# Nanobody substitutions against Mediator subunit 31

The target was subunit 31 of Mediator, the complex that links gene regulators to RNA polymerase II, from a Dothideomycetes fungus. Its binding site was a mostly helical surface with adjoining loops, where aromatic and aliphatic side chains lay among charged and polar ones.

Target sequence: MVQSEQENGSANAAAGRIQYGGHDRFTLELEFVQMLSNPHYLQHLAAQKLLDNDEFLAYLDYLQYFRQPNYVRFLQYPGPTLRALDLLKQEQFRKDILKPEAVERMAQEGLEAATSGC

The binder was a 123-residue nanobody (VHH), starting from: ELQLVESGGGLVQAGGSLTVSCAASGFTFSISTMGWSRQAPGKERELVAMINNRGDTLYADTVEGRFTISRDNAKNTLYLQMNSLKPEDTAMYYCVAIPTSLSRGYISAGTYWGQGTQVTVSG

Computed backbone of the complex, before any changes:
Amino acid sequence: MVQSEQENGSANAAAGRIQYGGHDRFTLELEFVQMLSNPHYLQHLAAQKLLDNDEFLAYLDYLQYFRQPNYVRFLQYPGPTLRALDLLKQEQFRKDILKPEAVERMAQEGLEAATSGC
Amino acid sequence: ELQLVESGGGLVQAGGSLTVSCAASGFTFSISTMGWSRQAPGKERELVAMINNRGDTLYADTVEGRFTISRDNAKNTLYLQMNSLKPEDTAMYYCVAIPTSLSRGYISAGTYWGQGTQVTVSG
């Protein structure tokens, strides 16, 4: 049975609390950062206005630590994951991800990479 | 259904050695990052060790040099060899899995762990 940790995140800002249910901080961040390559997840974050929240954007900048050699090796798909972090730095991308065609284009580009053996 | 079943915990004297293992099923073990966390009484859970699909490892400072994480992809089993055990290593040890897949152009990830195995170091 999977065990949950208690919620005790004091660094979570007004944009929402990260649920601290049974995971250590690194494990939570590893899961979260990999989800950022999912355009549907990014659109969800944008719809919740998190991509307009300065504290959340600062948190995304903090996650750039996954570029360090000791941490990048734990990303299962480092290319797409790190690309998503780069794209999220761009205001135009954060605006564009609300559009259905941008979601479809990003999803198709990931599918093409997967079928080419990347 | 994803399952993680830890085993091998027990009572051991300070300075001793113990191996705990984790049998995994319900996901593609060979491409997943795996790890061990522990929780001592009255303390927050902490990461002990992590291993990726290529065998690269990361250790908490408090265990580096004494603990070795390894995996056997043919048996879908994760191991933690603990040497030079100290009373401070007394904790419930949890197997952690971060199965990740690329489907329809996006990454899908989750984090799971088992119910743990107790390691008690006396002396």

All structures and outcomes here were computed, and none was confirmed by experiment. Residues are numbered sequentially along each chain, without an antibody numbering scheme.

In the starting model, the binder's CDR2 lay against target Phe26, Arg73 and Phe74, and CDR1 reached target Phe74 and Gln76. CDR3 spread across the target from Thr27 to His40 and onto Tyr77 and Ala114, while framework residues met the target loop around Asp24. Each candidate was made from, and compared with, the parent sequence, meaning the best design up to that point.

## Asn52Asp + Ser101Val + Gly105Arg

Relative to the parent sequence, this candidate was predicted to reduce binding, and it was dropped. Asn52 in CDR2 had hydrogen-bonded to the backbone of target Arg73 and rested against target Arg73 and Phe74. In CDR3, Ser101 had only grazed target Tyr77, and Gly105 had lain lightly against target Ser37, Ala107, Gly110 and Leu111.

The candidate could not be placed reliably on the target. Aspartate lacks asparagine's hydrogen-bond donor, and arginine needs far more room than glycine, so either could have been responsible.

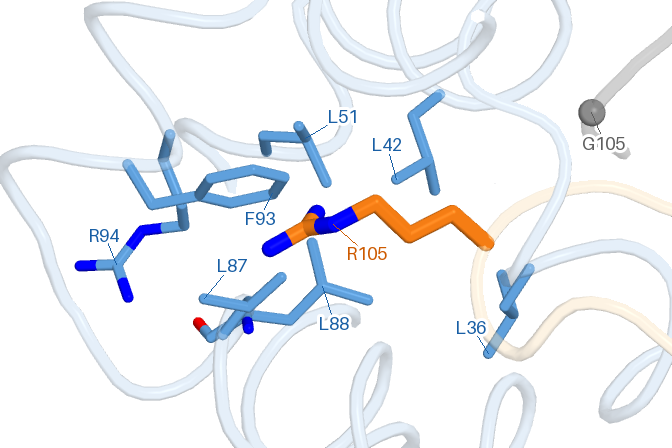
Gly105Arg laid onto the parent pose, with the old side chain gray, the new one orange and target residues, including Leu36, Leu42 and Phe93, blue. Each close-up shows one of several predicted models, with close polar atoms joined by dashes; the discussion ignores those that don't recur across predictions.

## Leu58Ala + Ala109Pro

Under these substitutions, predicted affinity went down, and the parent sequence was kept. Leu58 in CDR2 had leaned on the rings of target Phe26 and Phe74, while Ala109 in CDR3 had brushed target Glu31 and Gln34. No dependable model of the new complex emerged. Alanine may have left the aromatic patch uncovered, or proline may have strained the loop.

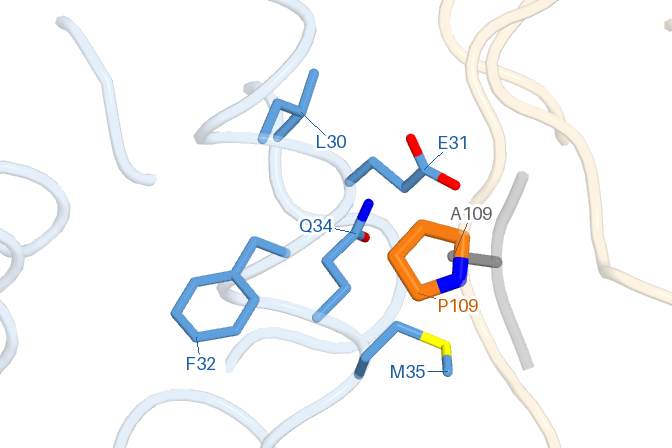
Ala109Pro superimposed on the parent pose, near target Glu31, Gln34 and Met35.

## Gly110Asn

In the modelled complex, Gly110Asn was an affinity-enhancing change, and it was carried forward. This CDR3 position made only marginal contact with target Glu31 both before and after, so the contacts did not explain the gain. One possibility is that replacing a flexible glycine steadied the loop.

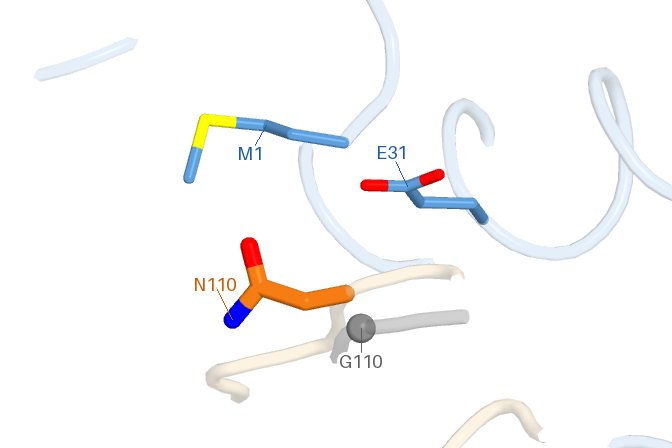
Gly110Asn with target Met1 and Glu31.

## Thr33Val + Leu102Ile + Ser108Tyr

This candidate was predicted to bind the target better, and it became the parent sequence. In CDR1, Thr33 had by then only skimmed target Leu30 and Phe74, and valine did likewise while also brushing target Gln76. In CDR3, Ile102 kept leucine's contacts with target Tyr77 and Ala114 and added target Gly110 and Ala113. Tyr108 just reached target Met35 and Asn38, where serine had made no lasting contact.

Elsewhere, binder Thr100 gained a hydrogen bond to target Gln34, the backbone of binder Ile107 gained one to target Asn38, and binder Ala109 settled against target Met35. Packing was lost between binder Tyr106 and target Asn38, and between binder Ile107 and target Ser37. The benefit may have come from this reseating of CDR3, but the candidate did not isolate any one substitution.

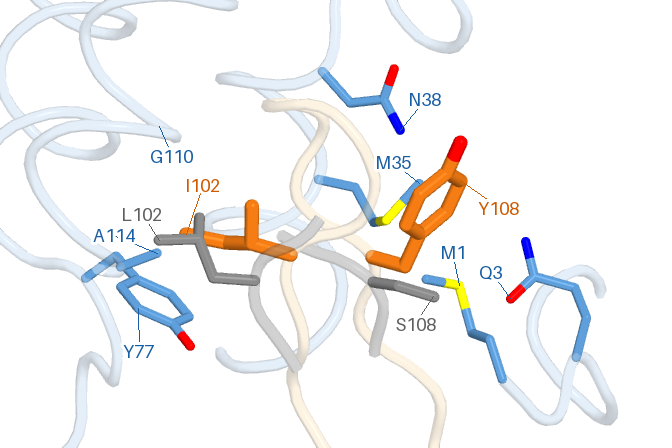
Leu102Ile and Ser108Tyr with target residues including Met35, Asn38, Tyr77 and Ala114.

## Pro99Lys + Ser103Glu

Computed affinity following this pair turned out higher, and both substitutions entered the parent sequence. Neither CDR3 position had a persistent contact with the target before or after, leaving no direct explanation. Removing proline's backbone restriction or adding charges might have altered the loop's preferred shape.

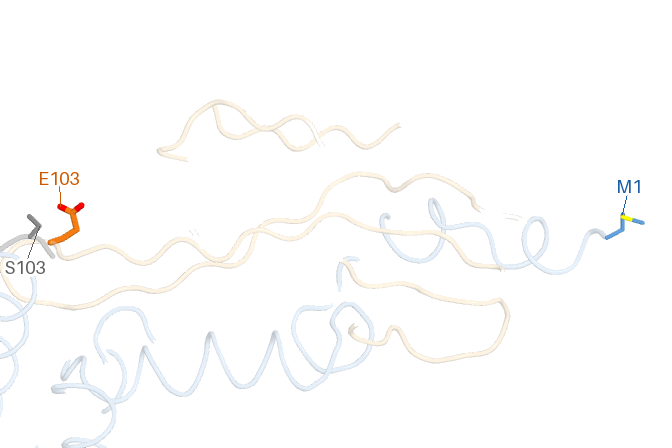
Ser103Glu with target Met1.

## Met50Gln

What Met50Gln did to predicted binding was reduce it sharply, so methionine stayed. Met50 in CDR2 had nestled against target Phe26 and Phe74, and with glutamine the binder found no convincing placement. The two side chains are similar in length, but glutamine ends in a polar amide. Burying that amide against aromatic rings without a hydrogen-bond partner was the likely cost.

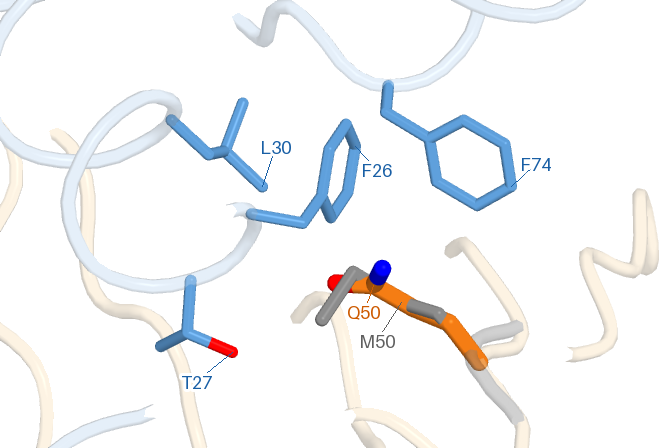
Met50Gln laid onto the parent pose, with target Phe26, Thr27, Leu30 and Phe74.

## Asn52Trp + Ile107Ser

Under this pair, expected affinity fell a long way, and neither substitution was kept. Binder Asn52 had bonded to the backbone of target Arg73 and touched target Phe74. Ile107 in CDR3 had lain against target Tyr77 and Pro80, with its backbone bonded to target Asn38.

The binder now adopted a different pose. Trp52 bonded to the backbone of target Ala47 and met target Lys49 and Leu98, while Ser107 rested on target His44. A bulky ring in CDR2, the loss of a hydrophobic anchor in CDR3, or both may have disfavored the earlier arrangement.

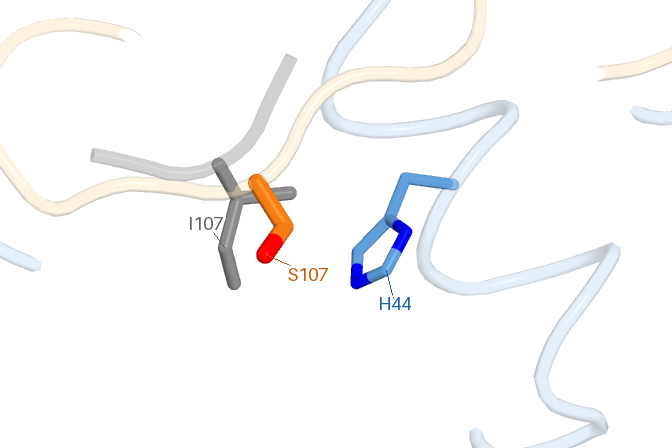
Ile107Ser beside target His44, with the parent binder laid onto the candidate's pose.

## Ile107Trp + Thr111Asn

This combination was modelled as a strongly affinity-reducing change and was discarded. It replaced the isoleucine lying on target Tyr77 and Pro80, along with the CDR3 threonine that hydrogen-bonded to target Glu31. The resulting pose was too uncertain to assign new contacts. Tryptophan may have been too large for isoleucine's space, and asparagine may not have reproduced threonine's bonding geometry.

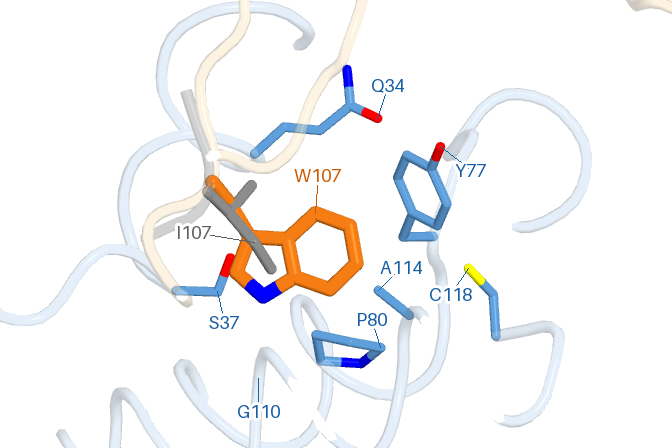
Ile107Trp with target residues including Gln34, Ser37, Tyr77 and Pro80.

## Gly105Met + Tyr108Trp + Ala109Asp

This candidate was predicted to bind much worse, leaving the parent sequence unchanged. Binder Gly105 had skirted target Met106, Ala107, Gly110 and Leu111, and binder Tyr108 had grazed target Met35 and Asn38. Binder Ala109 had sat against target Glu31 and Met35.

All three substitutions enlarged CDR3 side chains, and no trustworthy pose resulted. Crowding was a plausible cause, as was repulsion between the new aspartate and target Glu31.

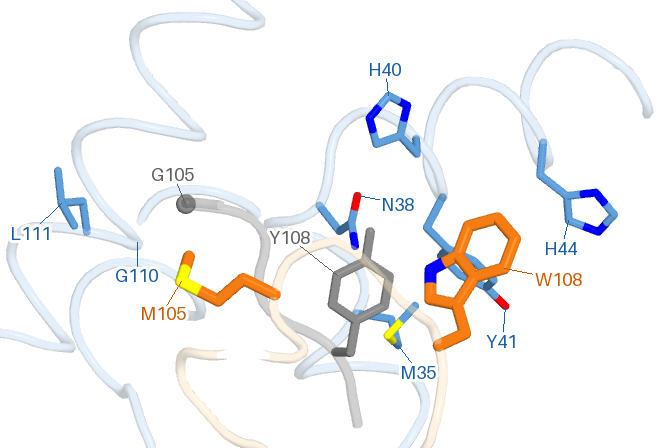
Gly105Met and Tyr108Trp overlaid on the parent pose, near target Met35, Asn38, Gly110 and Leu111.

## Ile102Leu + Asn110Gly

Predicted affinity after these reversions to the starting residues turned out lower, and they were not adopted. Leu102 still lay on target Tyr77 but met target Leu111 in place of Ala114. Binder position 110 remained in faint contact with target Glu31. The loss agreed with the earlier gain from Gly110Asn alone, so it did not establish a separate preference for isoleucine.

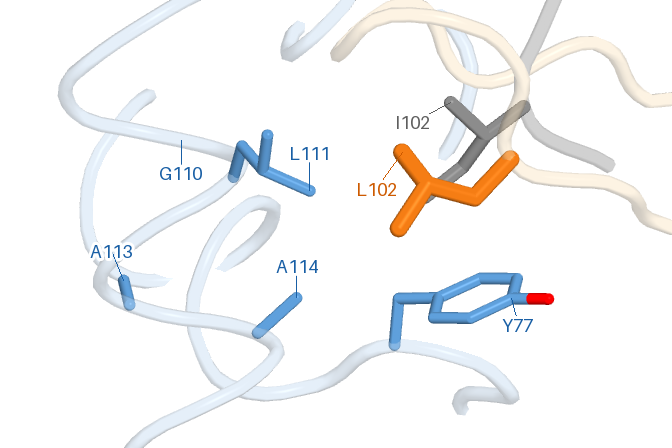
Ile102Leu with target residues including Tyr77, Leu111 and Ala114.

## Val33Leu

The computed effect of Val33Leu was to weaken binding, and valine was retained. Leucine turned valine's light touch on target Leu30 and Phe74 into full packing, and binder Met50 also gained contact with target Leu30. The added hydrophobic contact therefore brought no net benefit. The longer side chain may have crowded its neighbors, although the contacts did not show why it fared worse.

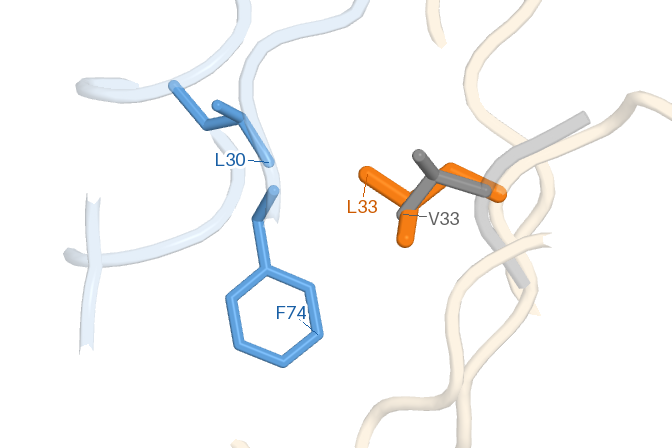
Val33Leu with target Leu30 and Phe74.

## Tyr106Pro + Ala109Leu

With these CDR3 substitutions, modelled affinity dropped steeply, and the candidate was set aside. Tyr106 had covered target Pro39, His40 and Ala107, whereas proline met target Asn38 instead. Leu109 kept alanine's contact with target Glu31 but exchanged target Met35 for Gln34.

The pose shifted. Binder Ile107 lost its backbone bond to target Asn38 and its contact with target Pro80, and framework Ser37 lost its hydrogen bond to target Asp24. New packing around target Asp24 and Leu30 apparently did not compensate. Changes within one loop thus seemed to disturb distant parts of the interface.

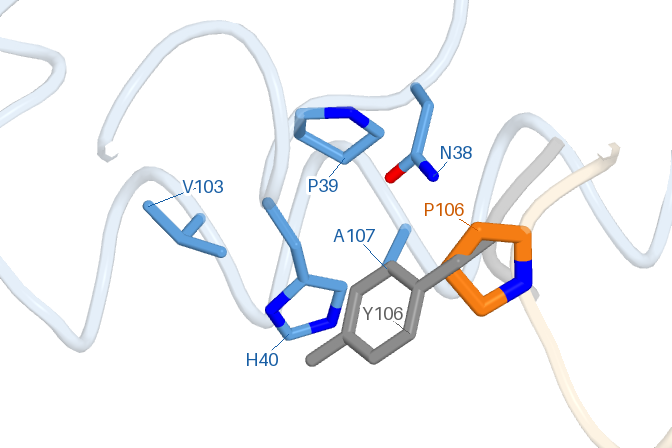
Tyr106Pro with target Asn38, Pro39, His40, Val103 and Ala107.

## Val33Thr + Ile102Leu + Asn110Gly

This triple reversion was predicted to be a strongly affinity-reducing change and was not carried forward. Like valine, Thr33 only skimmed target Leu30 and Phe74. Leu102 again traded target Ala114 for Leu111, and binder Gly110 stayed at the fringe of target Glu31.

The loss was larger than with Ile102Leu + Asn110Gly alone, which suggested that Val33 contributed, at least in this background. Threonine has nearly valine's shape, but its hydroxyl may be less suited to these nonpolar neighbors.

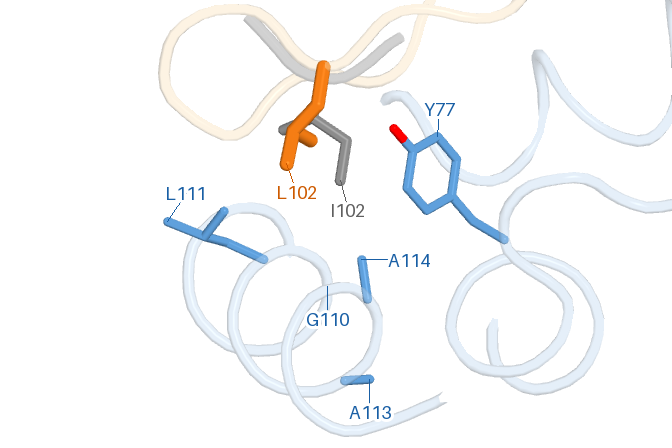
Ile102Leu in the triple reversion, with target Tyr77, Gly110, Leu111, Ala113 and Ala114.

## Ile31Ala + Leu58Ile + Tyr108His

This candidate was computed to bind far worse, and the parent sequence stood. In CDR1, Ala31 formed a backbone hydrogen bond to target Gln76, which isoleucine had merely brushed. His108, like tyrosine, made glancing contact with target Met35 and Asn38. Ile58 stayed on target Tyr71 and Phe74 but lost target Phe26.

Binder Val33 and Met50 gained packing with target Phe74 and Thr27 respectively, while framework Leu47 lost target Asp24. Poorer coverage of target Phe26 would fit both this result and the Leu58Ala candidate, though position 58 was never changed alone.

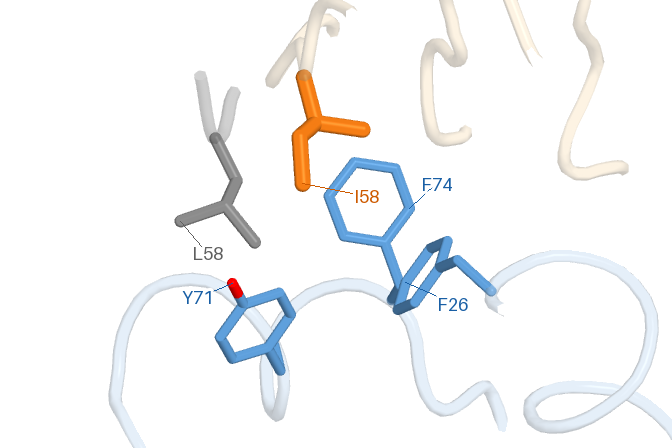
Leu58Ile with target Phe26, Tyr71 and Phe74.

## Tyr108Ile + Ala109Trp

Expected affinity following this pair turned out much lower, and it was dropped. Binder Tyr108 had lightly touched target Met35 and Asn38, and binder Ala109 had fitted against target Glu31 and Met35. The candidate had no well-defined placement. Tryptophan may not have fitted where a methyl group had sat, but losing the tyrosine could also have mattered.

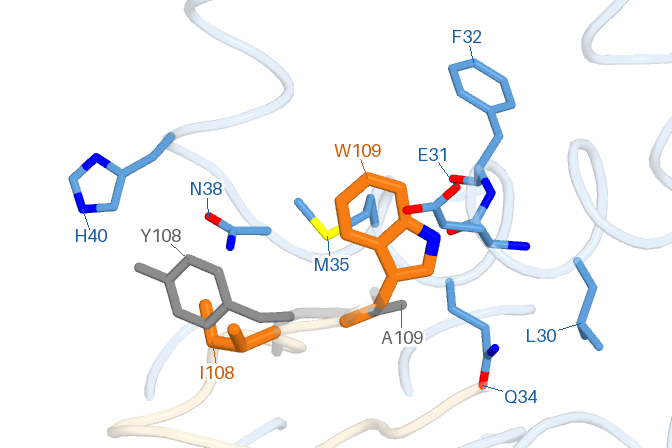
Ala109Trp and Tyr108Ile laid onto the parent pose, near target Glu31, Gln34, Met35 and Asn38.

## Thr33Val + Pro99Lys + Leu102Ile + Ser103Glu + Ser108Tyr + Gly110Asn

The best design overall carried these six substitutions and was reached with the Pro99Lys + Ser103Glu candidate. It was predicted to bind far better than the starting nanobody, with moderate confidence in the modelled interface.

Final sequence: ELQLVESGGGLVQAGGSLTVSCAASGFTFSISVMGWSRQAPGKERELVAMINNRGDTLYADTVEGRFTISRDNAKNTLYLQMNSLKPEDTAMYYCVAIKTSIERGYIYANTYWGQGTQVTVSG

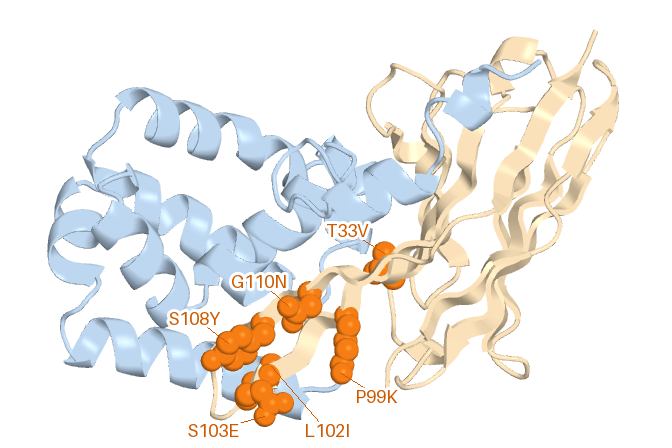
The whole final complex, with the target pale blue, the binder pale orange and the side chains that differ from the start as orange spheres.

## What the predictions favored

At target Phe26 and Phe74, the predictions favored hydrophobic side chains, most clearly binder Met50 and more tentatively Leu58. Nearby, binder position 33 did best with compact, nonpolar valine. Binder Asn52 and Arg54 bonded to the backbone of target Arg73, and framework Ser37, Arg45 and Trp113 bonded to the target loop from Gly22 to Asp24, although of these only Asn52 was varied.

In CDR3, the favored design placed aliphatic Ile102 and Ile107 against target Tyr77, aromatic Tyr106 over target Pro39 and His40, and small Ala109 against target Glu31 and Met35, with Thr111 hydrogen-bonded to target Glu31. Support for these choices came from combined substitutions. Binder Asn110 and the Lys99 and Glu103 pair were also favored despite little or no direct contact.

The predictions argued against polar glutamine at binder position 50 and the longer leucine at 33. Less directly, they argued against enlarging binder Gly105 or Ala109 and against replacing Asn52, Leu58, Tyr106 or Ile107.